# Nanobody design against a helix-hairpin-helix protein

The target is a helix-hairpin-helix motif-containing protein from Gammaproteobacteria.

Target sequence: MQGIRFNKLSILLCTLLLTFIATSQLHANGLRDAAQNRISIAQQSAERINVNTASAEQLAALPGIGPSRAEAIIALRNEKGSFTNTNELQQIRGIGAATAARLEPLISF

Starting nanobody, numbered sequentially along the chain: QVQLQESGGGLVQAGGSLRLSCAASGNTSSIKSSGWYRQAPGKEREFVAGIYSGGVTFYADSVKGRFTISRDNAKNTVYLQMNSLKPEDTAVYYCAVSGLYGGRKSDEYDYWGQGTQVTVSS

Predicted complex (target, then binder):
Amino acid sequence: MQGIRFNKLSILLCTLLLTFIATSQLHANGLRDAAQNRISIAQQSAERINVNTASAEQLAALPGIGPSRAEAIIALRNEKGSFTNTNELQQIRGIGAATAARLEPLISF
Amino acid sequence: QVQLQESGGGLVQAGGSLRLSCAASGNTSSIKSSGWYRQAPGKEREFVAGIYSGGVTFYADSVKGRFTISRDNAKNTVYLQMNSLKPEDTAVYYCAVSGLYGGRKSDEYDYWGQGTQVTVSS
Repeated sequence: MQGIRFNKLSILLCTLLLTFIATSQLHANGLRDAAQNRISIAQQSAERINVNTASAEQLAALPGIGPSRAEAIIALRNEKGSFTNTNELQQIRGIGAATAARLEPLISF
Repeated sequence: QVQLQESGGGLVQAGGSLRLSCAASGNTSSIKSSGWYRQAPGKEREFVAGIYSGGVTFYADSVKGRFTISRDNAKNTVYLQMNSLKPEDTAVYYCAVSGLYGGRKSDEYDYWGQGTQVTVSS
């Protein structure tokens, strides 16, 4: 009794668990794909933020950029005249190589 | 490296004024941001005022309209003019600088002065 009942129940629970995991992974992949598609659509719209003309509010909307870093970007822009590349943003405390790489497709000069 | 020397602290009655100075020496051409912080006993260090190398200033809400940060590049000195002082302004005041464009967080500053005591009596 115990061996047969536990073996069949274990197999059923394992198959239910595997199907649940598989459906959960499919939903997570679909959400991940949807997020990727929205990022691609934003980039395809070519609505890049020009860091040389953007307002503090527009800059603060960029990922990894809050009001404080937006103020710092504008201050650096005013001192140097203009930015020519994304690496120059790394003069802002808190904008490292990883943040600069994430900003690259979202900004223009 | 950069060394900072603060001065100008002291005892003053409420409503009075003080001017703090922060003289920088060493590699001063690398400084992009300068700031003043303060720490009262039993409290966390808090931002007071900052200035970028290009002259743009920014302030904590609690000091706007009463405190003015400024810089004299010829003397490599940053000032904090403190007017209309209140007992709540009593603290040790620290000068800090960064080689990057920092903001209001203390961990964004690389070099710190020793602090100067400001005491505002009622």

All structures and binding outcomes here are computed predictions, and none has been measured.

## Target Arg93 and the helix around Ala75

What happens with the replacement Glu108 to Asp in the nanobody's CDR3? The mutant ranks better than the starting design and becomes the current lead. Both residues pack against target Arg93 and hydrogen-bond to it through the backbone. A shorter acid may fit more comfortably beside this positive loop residue, but the unchanged contacts do not explain the gain.

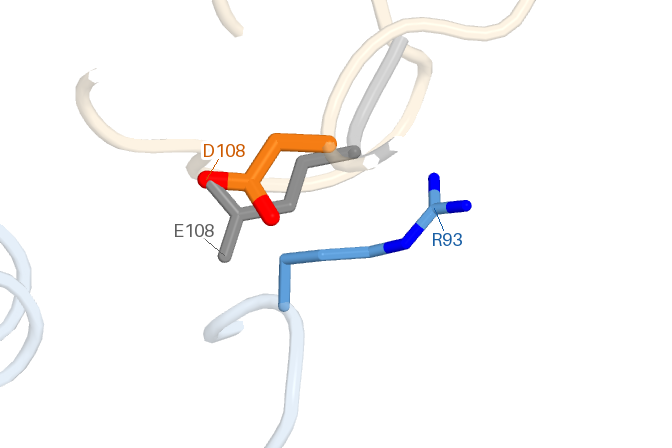
Glu108 to Asp beside target Arg93, with the old side chain gray, the new one orange and target residues blue. Here and below, any dashes link polar atoms that lie close in one sampled model; the text follows the consensus of the predictions, so the two can differ.

How does Val56 to Met in CDR2 fare? It ranks better, and Met56 is carried forward. Valine rests only on target Ala75, while methionine also reaches target Glu71. The longer, flexible nonpolar side chain probably covers more of the helix surface.

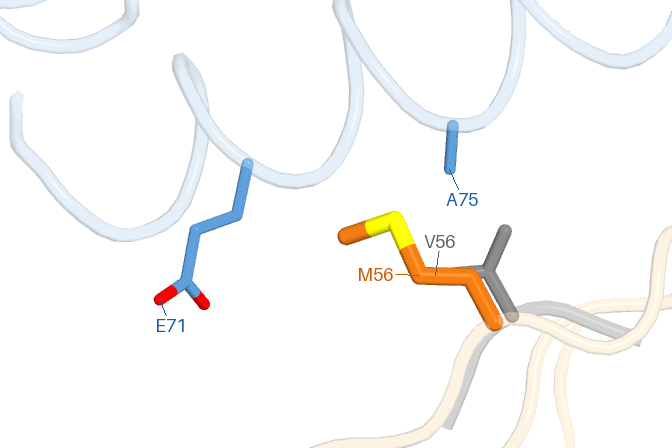
Val56 to Met, with target Glu71 and Ala75.

What about Phe58 to Met together with Asp108 to Met? This pair ranks far worse than the current lead, and no reliable binding pose emerges. Phe58 only grazes target Glu71, whereas Asp108 sits against target Arg93. Losing the acid is a plausible cause, though this mutant cannot separate the two replacements.

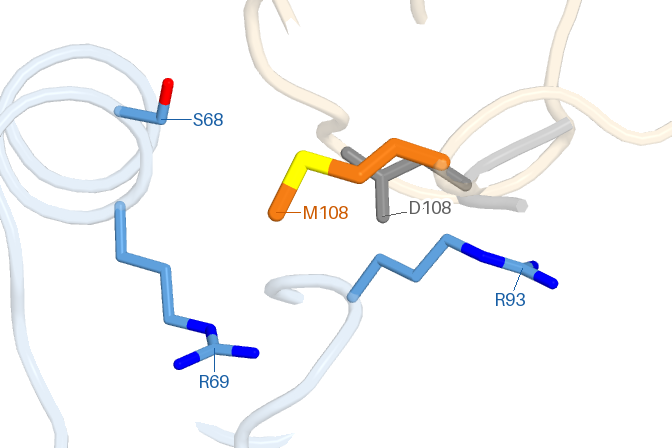
Asp108 to Met, with target Ser68, Arg69 and Arg93.

What follows from Ser98 to Met with Asp108 to Lys, both in CDR3? The mutant ranks far worse, with no dependable pose. In the current lead, both positions hydrogen-bond to target Arg93. Methionine lacks serine's hydroxyl, and lysine would bring a positive charge toward the arginine, so either could be responsible.

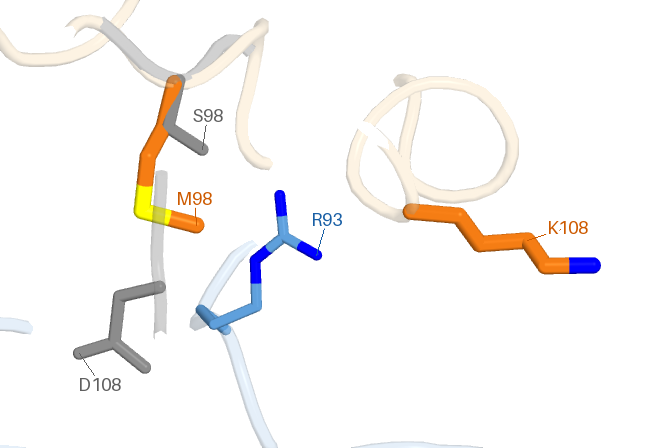
Asp108 to Lys and Ser98 to Met, laid onto the earlier design's pose, with target Arg93.

## The middle of CDR3

Where does Tyr101 to Phe with Gly102 to Ala leave the design? It ranks better, and both replacements join the current lead. Phenylalanine keeps the ring against target Ala75, Leu76 and Ile92, along with the backbone hydrogen bonds to target Gln91 and Arg93. It trades tyrosine's hydrogen bond to target Glu79 for packing against that residue, and loses packing on Gln91. Ala102 only brushes the target.

Elsewhere, the binder's Met56 gains contact with target Ile74, while its Gly54 and Ser98 lose hydrogen bonds to target Glu79 and Arg93, respectively. A nonpolar ring may suit this largely hydrophobic patch, and alanine may stiffen the loop, but neither can be credited alone.

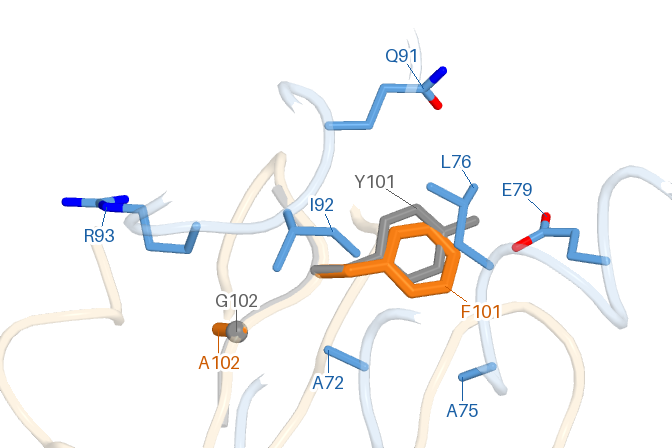
Tyr101 to Phe and Gly102 to Ala, with target Ala72, Ala75, Leu76, Glu79, Gln91, Ile92 and Arg93.

What is the effect of Gly103 to Val with Asp108 to Glu? Despite new contacts, the result ranks far worse. Gly103 only skims target Ser68, while valine packs on Ser68 and Arg69. Glu108 forms a salt bridge with target Arg69 but loses the backbone hydrogen bond to Arg93. The binder also loses the Met56 contact with target Ile74 and the Arg104 backbone hydrogen bond to target Ser68. The extra bulk may displace the loop.

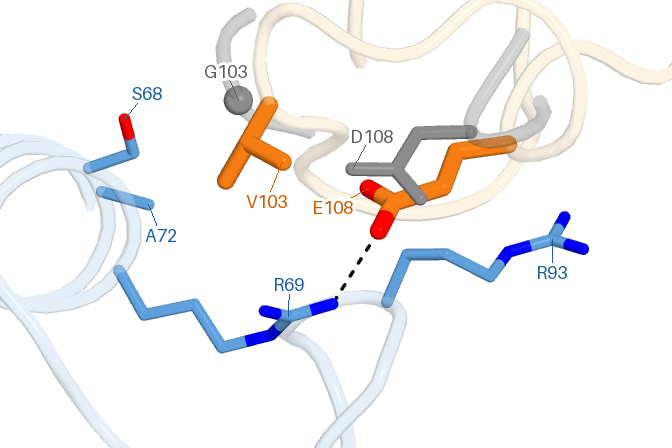
Asp108 to Glu and Gly103 to Val, with target Ser68, Arg69, Ala72 and Arg93.

How do Leu100 to Arg and Phe101 to Tyr compare with the current lead? Together they rank far worse. Leucine packs on target Gln91 and Arg93. Arginine keeps these contacts, reaches target Ile92 and hydrogen-bonds to the backbone of target Gln90, but places its positive charge near Arg93. Tyr101 regains the hydrogen bond to target Glu79 and loses packing on Ala75. Repulsion between the arginines is a likely cost, although it is not tested separately.

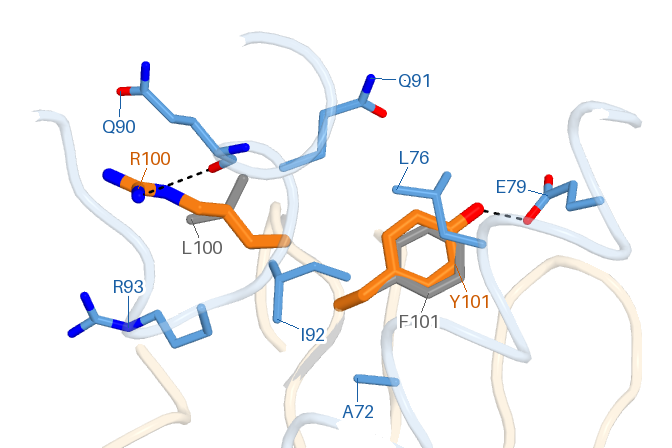
Phe101 to Tyr and Leu100 to Arg, with target Ala72, Leu76, Glu79, Gln90, Gln91, Ile92 and Arg93.

## Position 52 and the acidic stretch of CDR3

What does Tyr52 to His do in CDR2? The mutant ranks worse. Tyrosine lies across target Ala72 and Ala75, but histidine reaches only Ala75. The binder's Gly54 regains its backbone hydrogen bond to target Glu79, and Met56 picks up target Asn78, yet these do not compensate. A smaller, more polar ring is probably a poorer cover for the alanines.

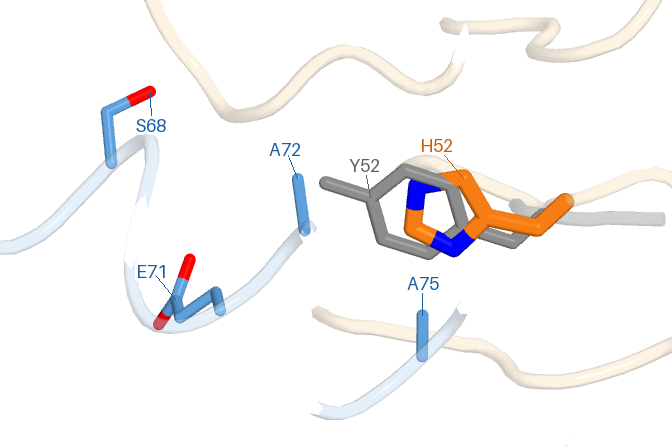
Tyr52 to His, with target Ser68, Glu71, Ala72 and Ala75.

Does Asp107 to Asn change anything? The design ranks about the same, so the current lead keeps Asp107. The aspartate hardly reaches target Arg93, and asparagine makes no consistent contact with the target. A charge this peripheral seems to contribute little.

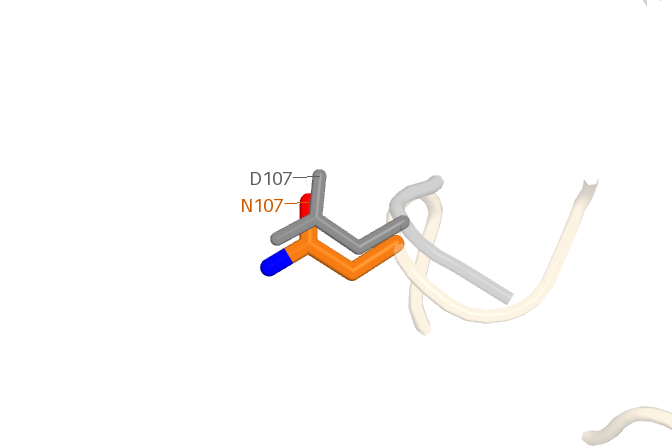
Asp107 to Asn, with no target residue close enough to be drawn.

And the neighbouring replacement, Asp108 to Asn? This one ranks far worse and yields no trustworthy pose. Asparagine is nearly the same size as aspartate but neutral. That suggests the negative charge near target Arg93 matters, even though Asp108 is modelled with packing and a backbone hydrogen bond rather than a salt bridge.

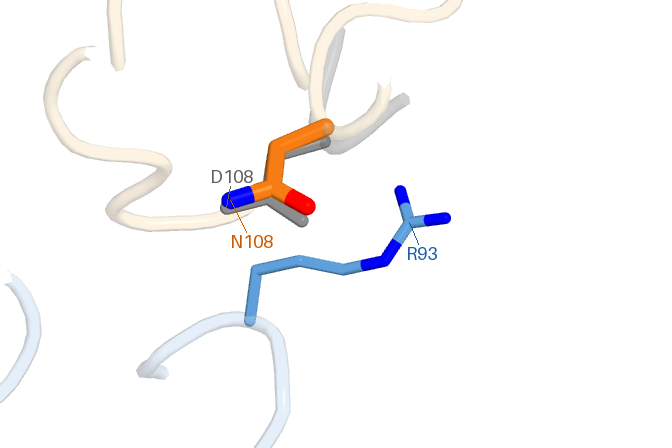
Asp108 to Asn, with target Arg93.

How does the design respond to Tyr52 to Arg? It ranks far worse, and the complex cannot be placed with confidence. The ring that covers target Ala72 and Ala75 gives way to a flexible, charged chain. Target Glu71 is nearby, but any attraction to it apparently cannot make up for the lost nonpolar packing.

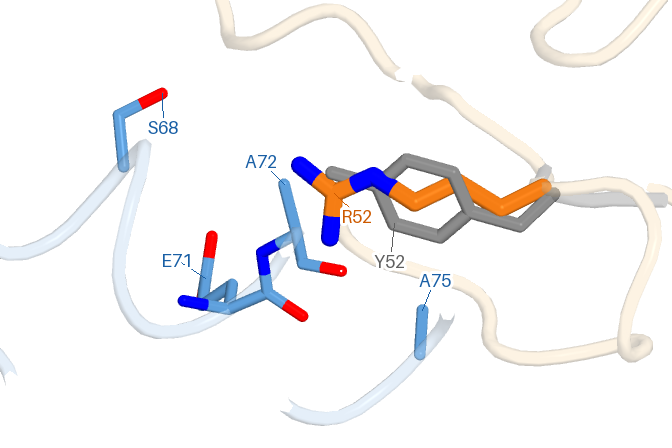
Tyr52 to Arg, laid onto the earlier design's pose, with target Ser68, Glu71, Ala72 and Ala75.

What does Asp108 to Met do on its own? The mutant ranks far worse, again without a reliable pose. Methionine offers nonpolar surface but no charge to complement target Arg93. Since this replacement is damaging alone, it could account for the earlier result with Phe58 to Met.

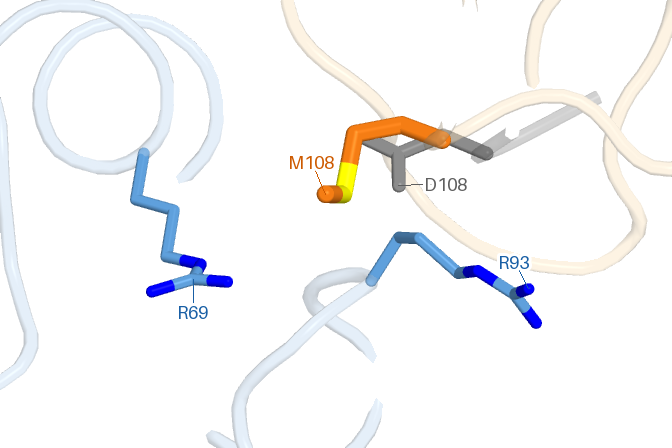
Asp108 to Met, with target Arg69 and Arg93.

What comes of Tyr52 to Trp with Phe58 to Arg? The pair ranks far better and becomes the current lead. Tryptophan keeps the packing on target Ala72 and Ala75 and extends it to Glu71. Arg58, like the phenylalanine before it, only grazes target Glu71. The binder's Gly54 also gains a backbone hydrogen bond to target Glu79, and Met56 packs on target Asn78.

Both of those extra contacts appeared with His52 too, so they are unlikely to explain the gain alone. A broader ring fits the pattern at position 52, but Arg58 may help through attraction to Glu71, and the credit cannot be divided.

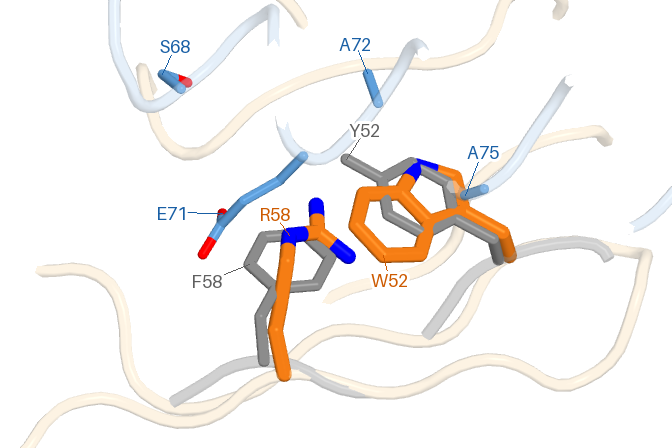
Tyr52 to Trp and Phe58 to Arg, with target Ser68, Glu71, Ala72 and Ala75.

## The CDR3 loop and the polar contacts

What happens with Ala102 to Phe and Gly103 to Ser? The mutant ranks far worse, and no convincing pose is found. In the current lead, Ala102 just brushes target Ala72 and Arg93, and Gly103 skims target Ser68 and Ala72. Such light contact need not mean spare room: larger side chains may crowd the target or alter the loop's shape.

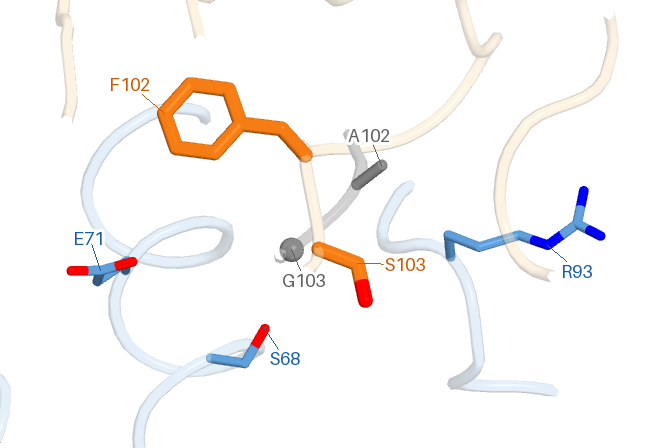
Gly103 to Ser and Ala102 to Phe, laid onto the earlier design's pose, with target Ser68, Glu71 and Arg93.

How does Ser53 to Phe in CDR2 turn out? It ranks worse. Serine hydrogen-bonds to target Glu79, whereas phenylalanine only packs against it. The carboxylate probably prefers a hydrogen-bond donor on this side to a nonpolar ring.

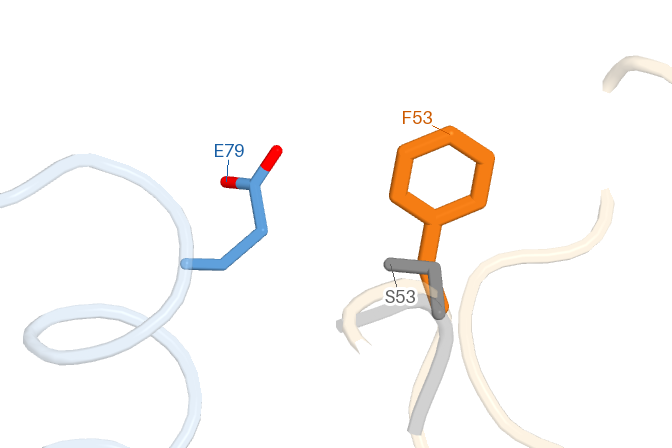
Ser53 to Phe, with target Glu79.

What about Leu100 to Pro with Asp108 to Glu? These replacements rank far worse and leave the pose uncertain. In the current lead, both positions pack on target Arg93, and Leu100 also covers target Gln91. Proline could distort the backbone just before the binder's Phe101, which pairs with the target's loop. The starting design had a pose with Glu108, so proline is the likelier culprit, though it is not isolated.

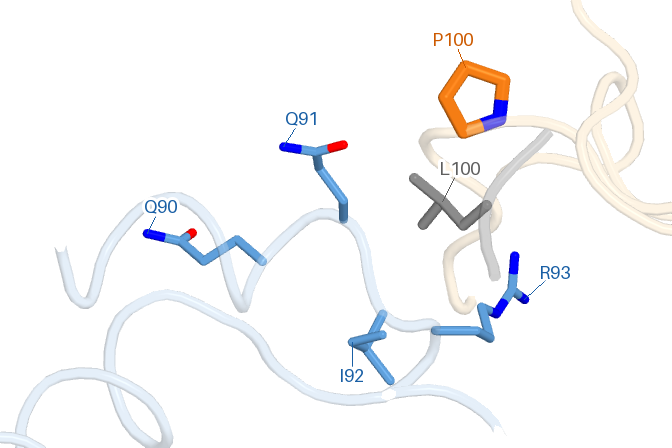
Leu100 to Pro, laid onto the earlier design's pose, with target Gln90, Gln91, Ile92 and Arg93.

What is the result of Gly103 to Leu alone? The mutant ranks far worse, with no credible pose. Glycine lies close to target Ser68 and Ala72 with very little contact. Together with the valine and serine mutants, this suggests that the position needs glycine's small size or backbone freedom.

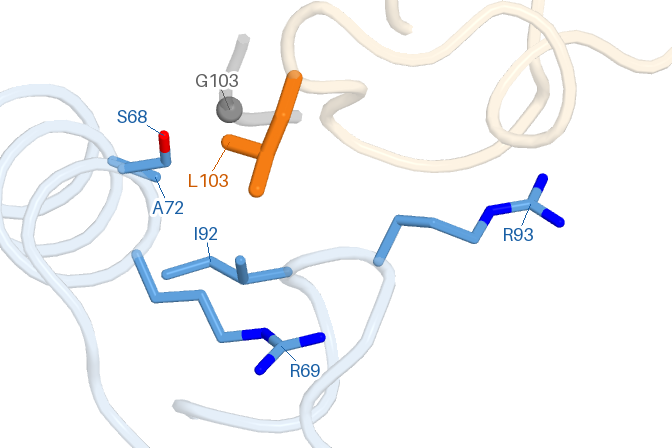
Gly103 to Leu, with target Ser68, Arg69, Ala72, Ile92 and Arg93.

What does Asp110 to Asn do in CDR3? The ranking is essentially unchanged, and Asp110 stays. Aspartate forms a salt bridge with target Arg93, while asparagine only grazes it. The contacts do not explain why this loss costs so little when the same replacement at 108 costs so much.

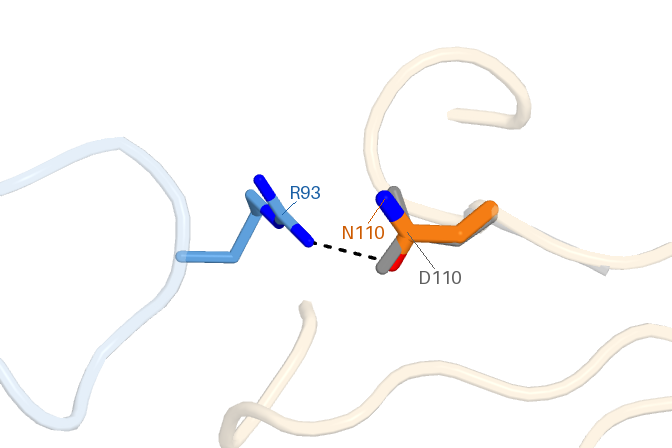
Asp110 to Asn, with target Arg93.

## What this target wants from a binder

The best design carries Tyr52 to Trp, Val56 to Met, Phe58 to Arg, Tyr101 to Phe, Gly102 to Ala and Glu108 to Asp. It ranks far better than the start, and its interface is predicted with confidence.

Final nanobody: QVQLQESGGGLVQAGGSLRLSCAASGNTSSIKSSGWYRQAPGKEREFVAGIWSGGMTRYADSVKGRFTISRDNAKNTVYLQMNSLKPEDTAVYYCAVSGLFAGRKSDDYDYWGQGTQVTVSS

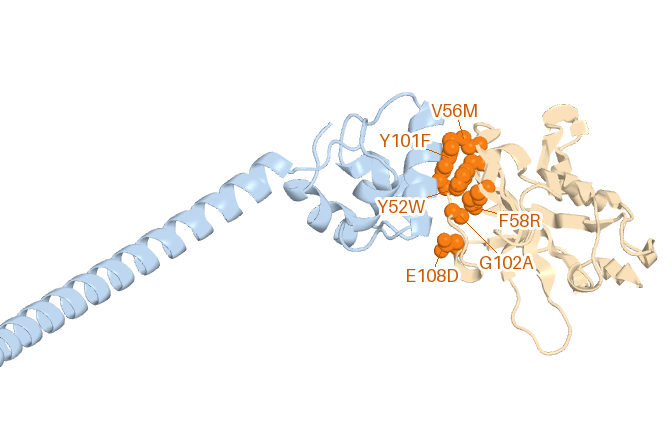
The whole final complex, with the target pale blue, the binder pale orange and side chains that differ from the start as orange spheres.

Along the target's helix from Glu71 to Glu79, the predictions favor broad nonpolar cover with a polar edge. The binder supplies a large aromatic ring at 52, a long hydrophobic chain at 56, and hydrogen bonds to target Glu79 from Ser53 and the Gly54 backbone. Its Arg104 adds a salt bridge to target Glu71 and a backbone hydrogen bond to target Ser68, though that position was never varied.

Between the helix and the target's Arg93 loop, the predictions favor the binder's Phe101 and Ala102, which arrived together. The ring sits on target Leu76 and Ile92 while its backbone pairs with target Gln91 and Arg93. Beside that arginine, the binder does best with nonpolar leucine at 100 and a short acid at 108. The charges at 107 and 110 each appear dispensable.

The predictions argue against a neutral or positive residue at binder position 108, histidine or arginine at 52, phenylalanine at 53, and added bulk at 103. Arginine or proline at 100 and a large ring at 102 also look unfavorable, though each was tried only alongside another replacement.